Q: A methionine sits among the acidic side chains of this site on the acyl carrier protein of Diaphorina citri. How does the antibody Fv meet it?

The target: ADEAPPGKPTFNEVTQRVLKVVKAYDKVTADKLTTESHFINDLGLDSLDHVEVIMAMEDEFGFEIPDRDAEKLLHVKDVIRYIADREDVYE

The starting Fv: VH: EVQLVQSGAEVKKPGASVKVSCEASGYTFTDYFMNWVRQATGQGPEWMGWMNPENGETGYAQKFQGRVTLTGDTSISTAYMELSSLRSEDTAVYYCARRARTISKGSKSGLDLWGRGTLVTVSS VL: DIVMTQSPSILSASVGDRVTITCRASQTGISLYAWYQQKPAEAPKLLIYKASTLDSGVPSRFSGSGSGTEFTLTISSLQPDDFGIYYCQQLKGRRMNFGQGTKVEIK

Folding the sequences together gives this model.
Amino acid sequence: ADEAPPGKPTFNEVTQRVLKVVKAYDKVTADKLTTESHFINDLGLDSLDHVEVIMAMEDEFGFEIPDRDAEKLLHVKDVIRYIADREDVYE
Amino acid sequence: EVQLVQSGAEVKKPGASVKVSCEASGYTFTDYFMNWVRQATGQGPEWMGWMNPENGETGYAQKFQGRVTLTGDTSISTAYMELSSLRSEDTAVYYCARRARTISKGSKSGLDLWGRGTLVTVSS
Amino acid sequence: DIVMTQSPSILSASVGDRVTITCRASQTGISLYAWYQQKPAEAPKLLIYKASTLDSGVPSRFSGSGSGTEFTLTISSLQPDDFGIYYCQQLKGRRMNFGQGTKVEIK
Repeated sequence: ADEAPPGKPTFNEVTQRVLKVVKAYDKVTADKLTTESHFINDLGLDSLDHVEVIMAMEDEFGFEIPDRDAEKLLHVKDVIRYIADREDVYE
Repeated sequence: EVQLVQSGAEVKKPGASVKVSCEASGYTFTDYFMNWVRQATGQGPEWMGWMNPENGETGYAQKFQGRVTLTGDTSISTAYMELSSLRSEDTAVYYCARRARTISKGSKSGLDLWGRGTLVTVSS
Repeated sequence: DIVMTQSPSILSASVGDRVTITCRASQTGISLYAWYQQKPAEAPKLLIYKASTLDSGVPSRFSGSGSGTEFTLTISSLQPDDFGIYYCQQLKGRRMNFGQGTKVEIK
């Protein structure tokens, strides 16, 4: 199996960690969760829930997401792409 | 019993340093950020910083940057706050208080457990 | 830095009154809000987090609401045990900002 360089996650690892955070959120139903899911339209989260999920991502990955960037993270895949870009990780 | 037990009151002279300990029990120490908050008599709480016990990362309020050091020892589930170059205006009660590292399932985004506080008096 | 401003500074009310405390943040953003109660010689105690979620063991007469830059704590029927100082608190990233406090006195 391929191993990532020390200190740098793979794209799949970023994906799995993002999905783990979203799945752990109290209101999320695991059956509806995919990387294509829209936080509000597909997962049924309100705007406060969305704030909480974004802040949970900040805690998981250890960096602050500026408000202007956070506003654009509406699908699970948007978060994955944002974090992968931040970590300099590519598909 | 879930609790945070802080070290006892300290009396210090200006220019000295103080190190306050905060021992966690009844929960997994590394699952929570440890925050430090001080409160001078008659004033509101003043946030000083956070420390992640899992990896030792910290963040400090700008007011305390350069004077405060937050550390932890996971082997004894204890957090420490050290404040240097003490002045009379540093006289306050110093609290440790935890916040869940992950804002998710069963966790709270507030400071849900506080120590009883440690009075630090700075006088000549 | 975000400033958290509470009003009123002091609130005097009778047992049974409905009381409301307001907290304003100087800026909106990706933040979560909490309320604490502090009684004399004690540490603050968490009452509400996520603006409106009661912490376990907090009486149902307490409620929180708000969005944007304005948040409120309401006590539907003030009890003698509710005297003390109330603080709002913003969590932004891992940083915290506290309001200056509102003292609630029972007439």

A: That methionine, target M55, lies against heavy I103 and light I30, L32 and L91, while basic antibody residues pair with the surrounding acids. All structures and binding effects here are computed estimates, untested by experiment. Numbering is sequential along each chain; antibody residues are marked heavy or light, and the rest are the target's.

Q: The first round is heavy R101G/T102Y. The arginine grazes D59, and the threonine has no steady contact. Is the variant a poorer binder than the start?

A: Yes, it is predicted to be far poorer, with no reliable binding position. Glycine may loosen the loop, or tyrosine may crowd it.

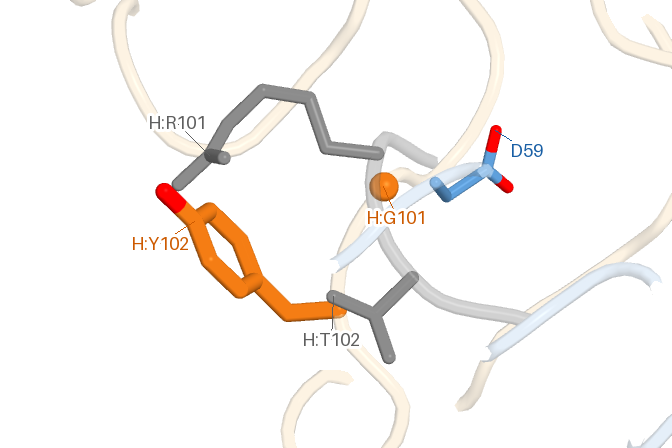
Heavy R101G/T102Y is laid onto the earlier pose near D59, with old side chains gray, new ones orange and target residues blue. These views use one predicted model apiece and draw its polar contacts as dashes; some don't hold up in repeat predictions, and the text doesn't count them.

Q: Heavy G106K replaces a glycine that brushes D26. Does it bind better or worse?

A: About the same, by prediction, so the start stays. The lysine finds no lasting partner, and heavy F33 and light R94 lose some contact with D59.

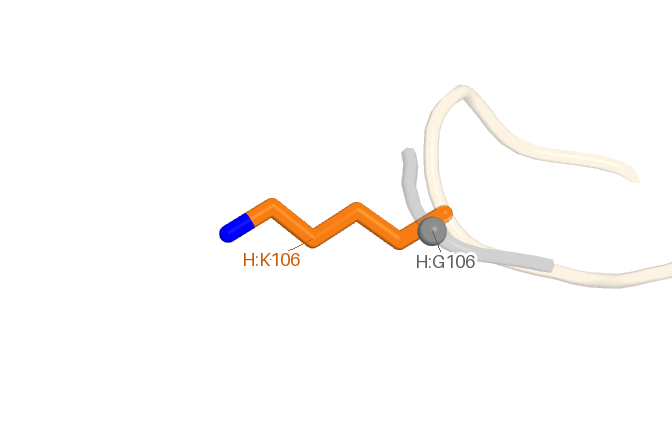
Heavy G106K is shown with no target residue close enough to draw.

Q: Heavy K105R comes with light L91F. The lysine hydrogen-bonds to A24, backbone to backbone, and the leucine rests on M55. Is affinity lost or gained?

A: Predicted affinity is lost, and the placement becomes uncertain. A rigid ring may fit poorly against M55, though either mutation could be responsible.

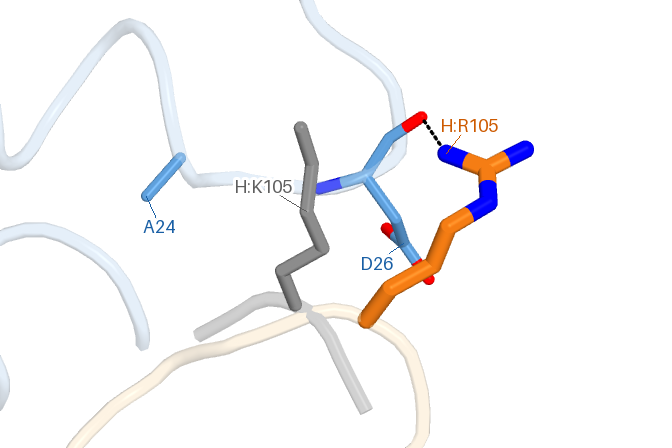
Heavy K105R is shown with A24 and D26.

Q: Light K50Y/L91M changes that same leucine and a lysine salt-bridged to E52. Is it an improvement?

A: No, a large predicted step backward, leaving no dependable complex. Removing a positive charge beside E52 is a plausible cause, but it isn't isolated.

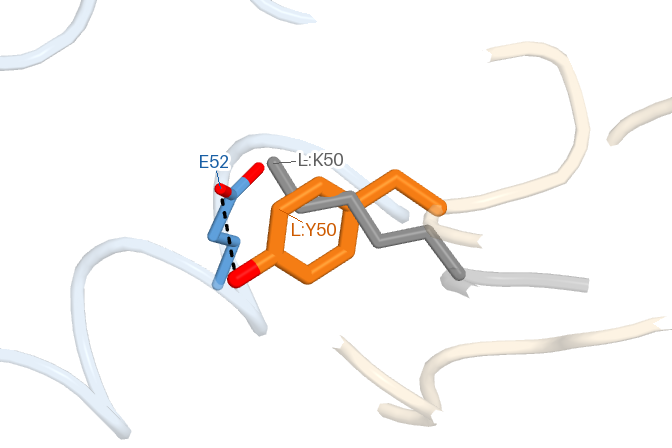
Light K50Y is shown with E52.

Q: Heavy R99K/T102N replaces the arginine bridging to D59 and the unengaged threonine. Is this a poorer binder?

A: No, it is modelled as equivalent and isn't kept. The lysine loses the bridge and heavy I103 leaves M55, but the asparagine settles against A56 and D59, perhaps compensating.

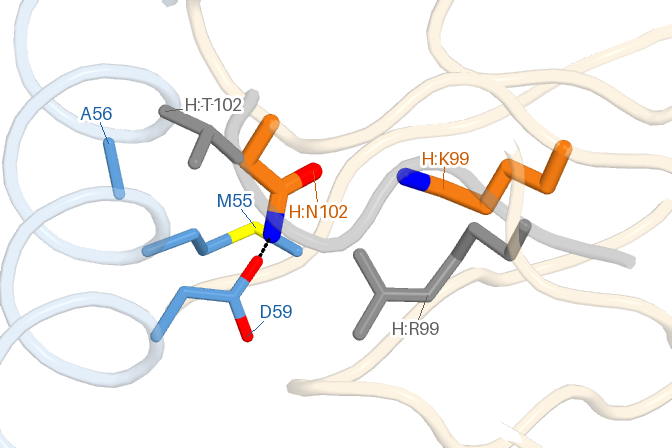
Heavy R99K/T102N is shown with M55, A56 and D59.

Q: Heavy R99K/I103V alters that arginine and the isoleucine lying on M55 and A56. Better or worse?

A: Neither, in the prediction, so the start remains the best design so far. The bridge goes again, the valine touches V21, and light I30 leaves M55 and A70. Light K50 trades its packing on E52 for contacts with Y25, L48 and D49, which may offset the losses.

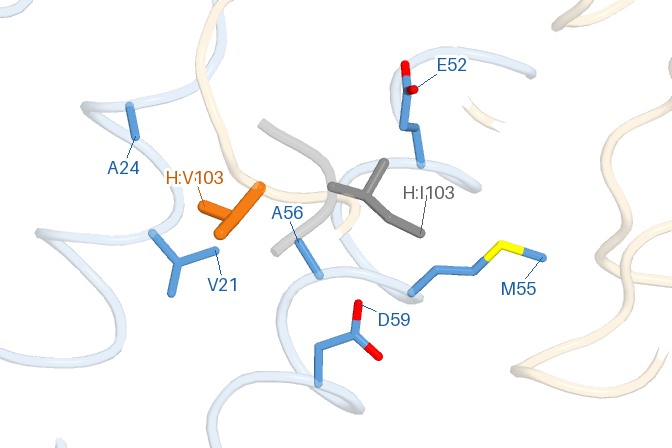
Heavy I103V is shown with V21, M55, A56 and their neighbours.

Q: Heavy R99S with light K50N replaces the salt-bridge partners of D59 and E52, respectively. What happens to affinity?

A: Computed affinity falls sharply, and no convincing complex emerges. Short, neutral side chains probably offer this acidic surface too little attraction.

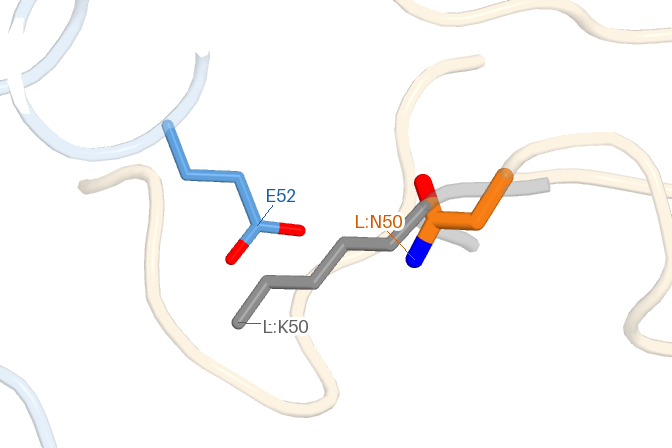
Light K50N is shown with E52.

Q: This round joins heavy I103R with light L32H. The isoleucine covers M55 and A56; the leucine covers V51, E52 and M55. Is that an improvement?

A: No, a large predicted setback, without a trustworthy placement. Both put polar groups against the nonpolar patch around M55, where burying them is probably costly.

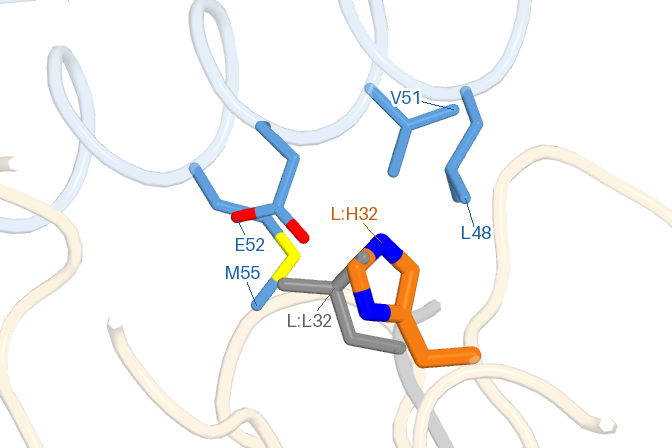
Light L32H is shown with L48, V51, E52 and M55.

Q: Light K50R changes only the lysine paired with E52. Is it a poorer binder?

A: No, it is predicted to bind far better and becomes the best design so far. Arginine bridges both D49 and E52 and lies against L48, while light R95 gains a salt bridge to E64. The longer reach and broad charged tip of arginine likely suit the neighbouring acids.

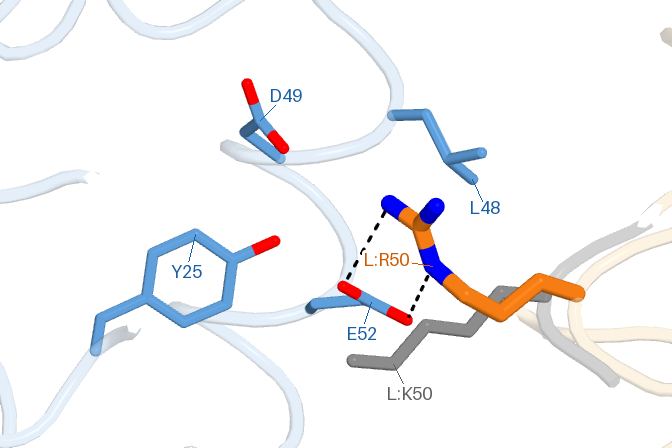
Light K50R is shown with Y25, L48, D49 and E52.

Q: On that design comes light I30F/G93S. The isoleucine lies in the stretch around V51, I54, D67 and A70; the glycine skims M55, E58 and E64. Better or worse?

A: Better; predicted binding improves, and both are kept. The phenylalanine also reaches H50 and E71, while the serine hydrogen-bonds to E58 and rests on E64. Light R94 gains G62 but loses its bond to the D59 backbone. Wider packing, the serine's bond or both may explain the gain.

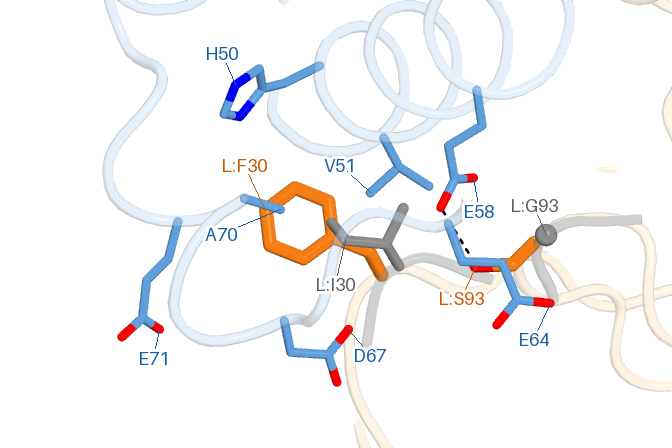
Light I30F/G93S is shown with H50, V51, E58, E64, D67, A70 and E71.

Q: Light F30L/S93G replaces that ring and the serine bonded to E58. Does it lose or gain affinity?

A: It loses a great deal of predicted affinity. Leucine holds only V51 and A70, glycine lacks the hydroxyl for E58, and light R95 parts from E64. A new bond from light R94 to the E58 backbone apparently cannot compensate.

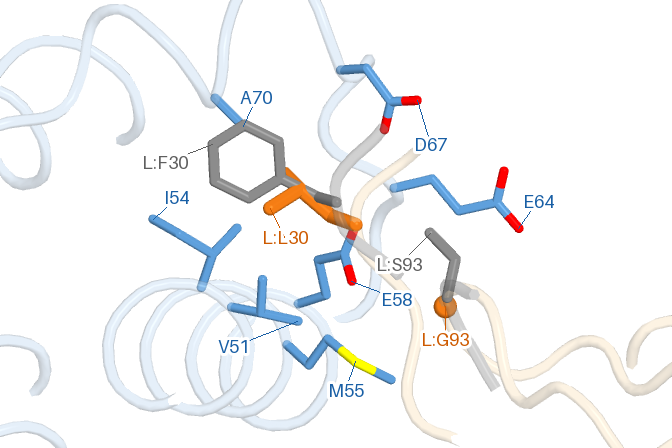
Light F30L/S93G is shown with V51, E58, E64, A70 and their neighbours.

Q: Heavy S104G with light T53I changes residues that have no steady target contact at this stage. Is it an improvement?

A: Yes, a predicted improvement, and both carry forward. The glycine just brushes A24 and the isoleucine stays unengaged, so their own contacts don't explain it. Heavy T102 now lies against E52 and M55, possibly because the glycine lets its loop settle differently.

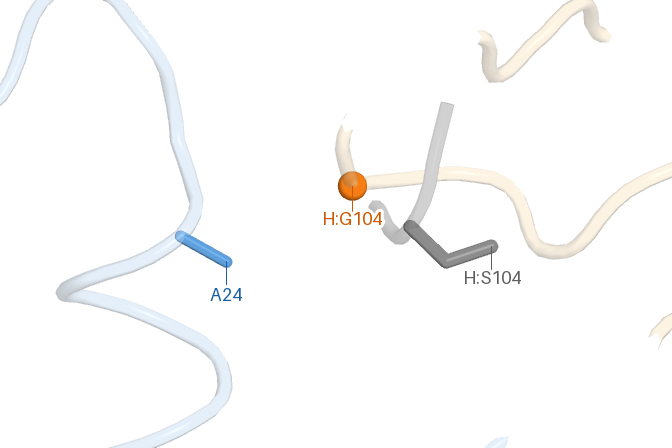
Heavy S104G is shown with A24.

Q: Heavy G104S with light R50K replaces that glycine near A24 and the arginine, which now bonds to Y25 besides meeting L48, D49 and E52. Is this a poorer binder?

A: Yes, poorer by prediction. Lysine keeps the arginine's contacts, but heavy T102 comes away from E52, M55 and A56. That fits a role for the glycine in shaping the loop, though the lysine may also contribute.

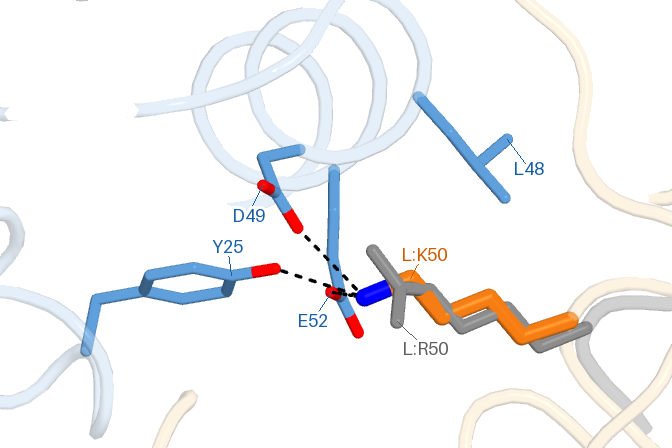
Light R50K is shown with Y25, L48, D49 and E52.

Q: Heavy T102N comes with light F30M. The threonine touches E52, M55 and A56 and hydrogen-bonds to D59; the ring spans H50, V51, I54, D67, A70 and E71. Better or worse?

A: Worse; modelled binding drops. Asparagine only grazes A56, D59 and E60, methionine keeps just V51, D67 and A70, and heavy I103 trades Y25 and A56 for M55. Both sites seem to fit less closely.

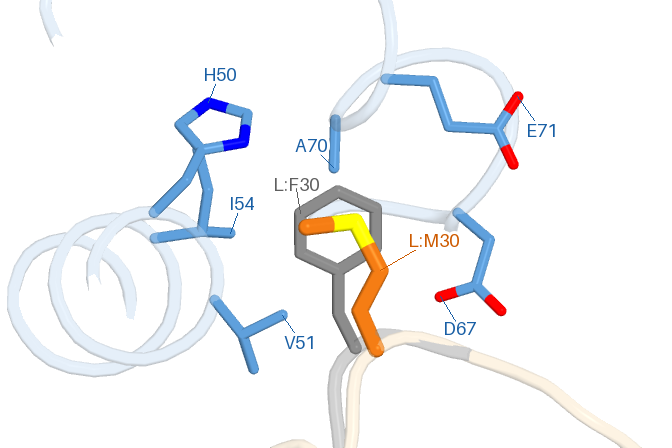
Light F30M is shown with H50, V51, I54, D67, A70 and E71.

Q: Light F30H/R50T changes the same ring and the arginine bridging D49 and E52. Which way does affinity move?

A: It is expected to fall. Histidine hydrogen-bonds to D67 but misses H50 and E71, threonine retains only L48, and heavy T102 and I103 lose some packing. The missing salt bridges and reduced packing probably share the cost.

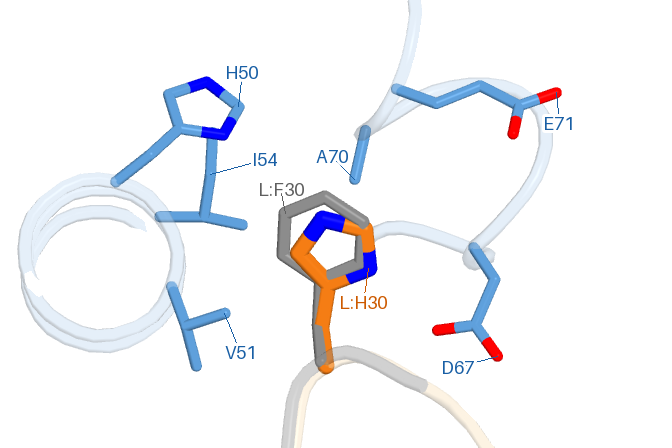
Light F30H is shown with H50, V51, I54, D67, A70 and E71.

Q: Heavy R99G with light S31A replaces the arginine paired with D59 and a serine skimming V51. Is this round an improvement?

A: No, it is a large predicted step backward. The antibody shifts, the bridge disappears, and heavy T102 leaves E52, M55 and A56. The alanine only brushes L48, V51 and M55. Variants with heavy R99K lose that bridge at little cost, so a disturbed loop may matter more, and the alanine can't be excluded.

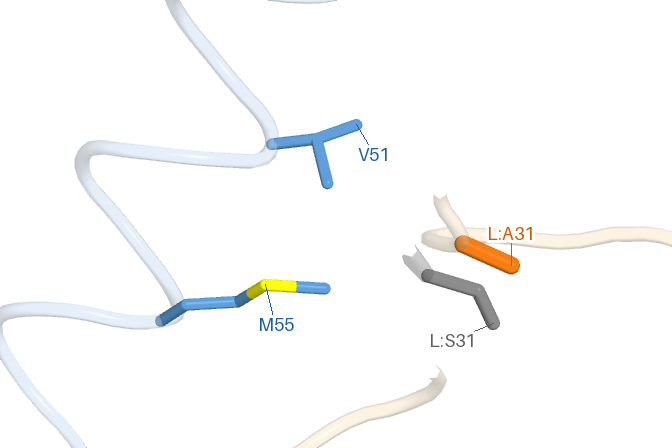
Light S31A is shown with V51 and M55.

Q: Which design is best overall?

A: The one carrying heavy S104G and light I30F/K50R/T53I/G93S. It is predicted to bind far better than the start, with a confidently modelled interface.

Its sequence: VH: EVQLVQSGAEVKKPGASVKVSCEASGYTFTDYFMNWVRQATGQGPEWMGWMNPENGETGYAQKFQGRVTLTGDTSISTAYMELSSLRSEDTAVYYCARRARTIGKGSKSGLDLWGRGTLVTVSS VL: DIVMTQSPSILSASVGDRVTITCRASQTGFSLYAWYQQKPAEAPKLLIYRASILDSGVPSRFSGSGSGTEFTLTISSLQPDDFGIYYCQQLKSRRMNFGQGTKVEIK

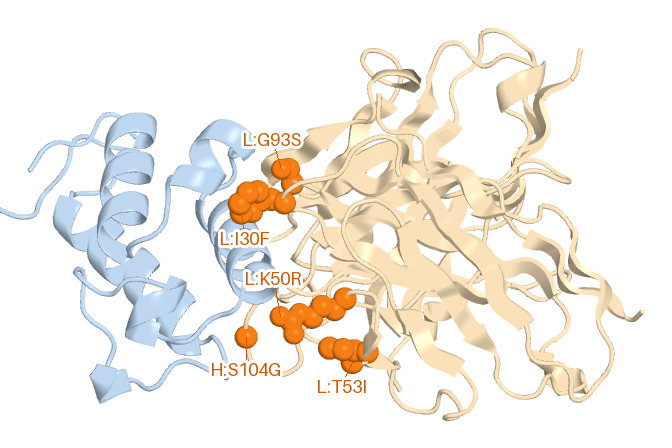
The final complex shows the target in pale blue and the antibody in pale orange, with side chains changed from the start as orange spheres.

Q: What does this target want from a binder?

A: The predictions favor a nonpolar centre ringed by positive charge. The clearest preference is light R50, spanning D49 and E52. Heavy R99, light K92 and light R95 meet D59, D67 and E64, respectively. Light L32 and L91 cover M55, with heavy I103 packed nearby.

On evidence from paired mutations, they also favor a broad nonpolar ring at light 30, a small hydroxyl at light 93 for E58, and glycine at heavy 104, with heavy T102 seated against M55 and D59. They argue against neutral residues at light 50, very short ones at heavy 99, smaller replacements for light F30, and charged or polar groups at heavy 103 and light 32.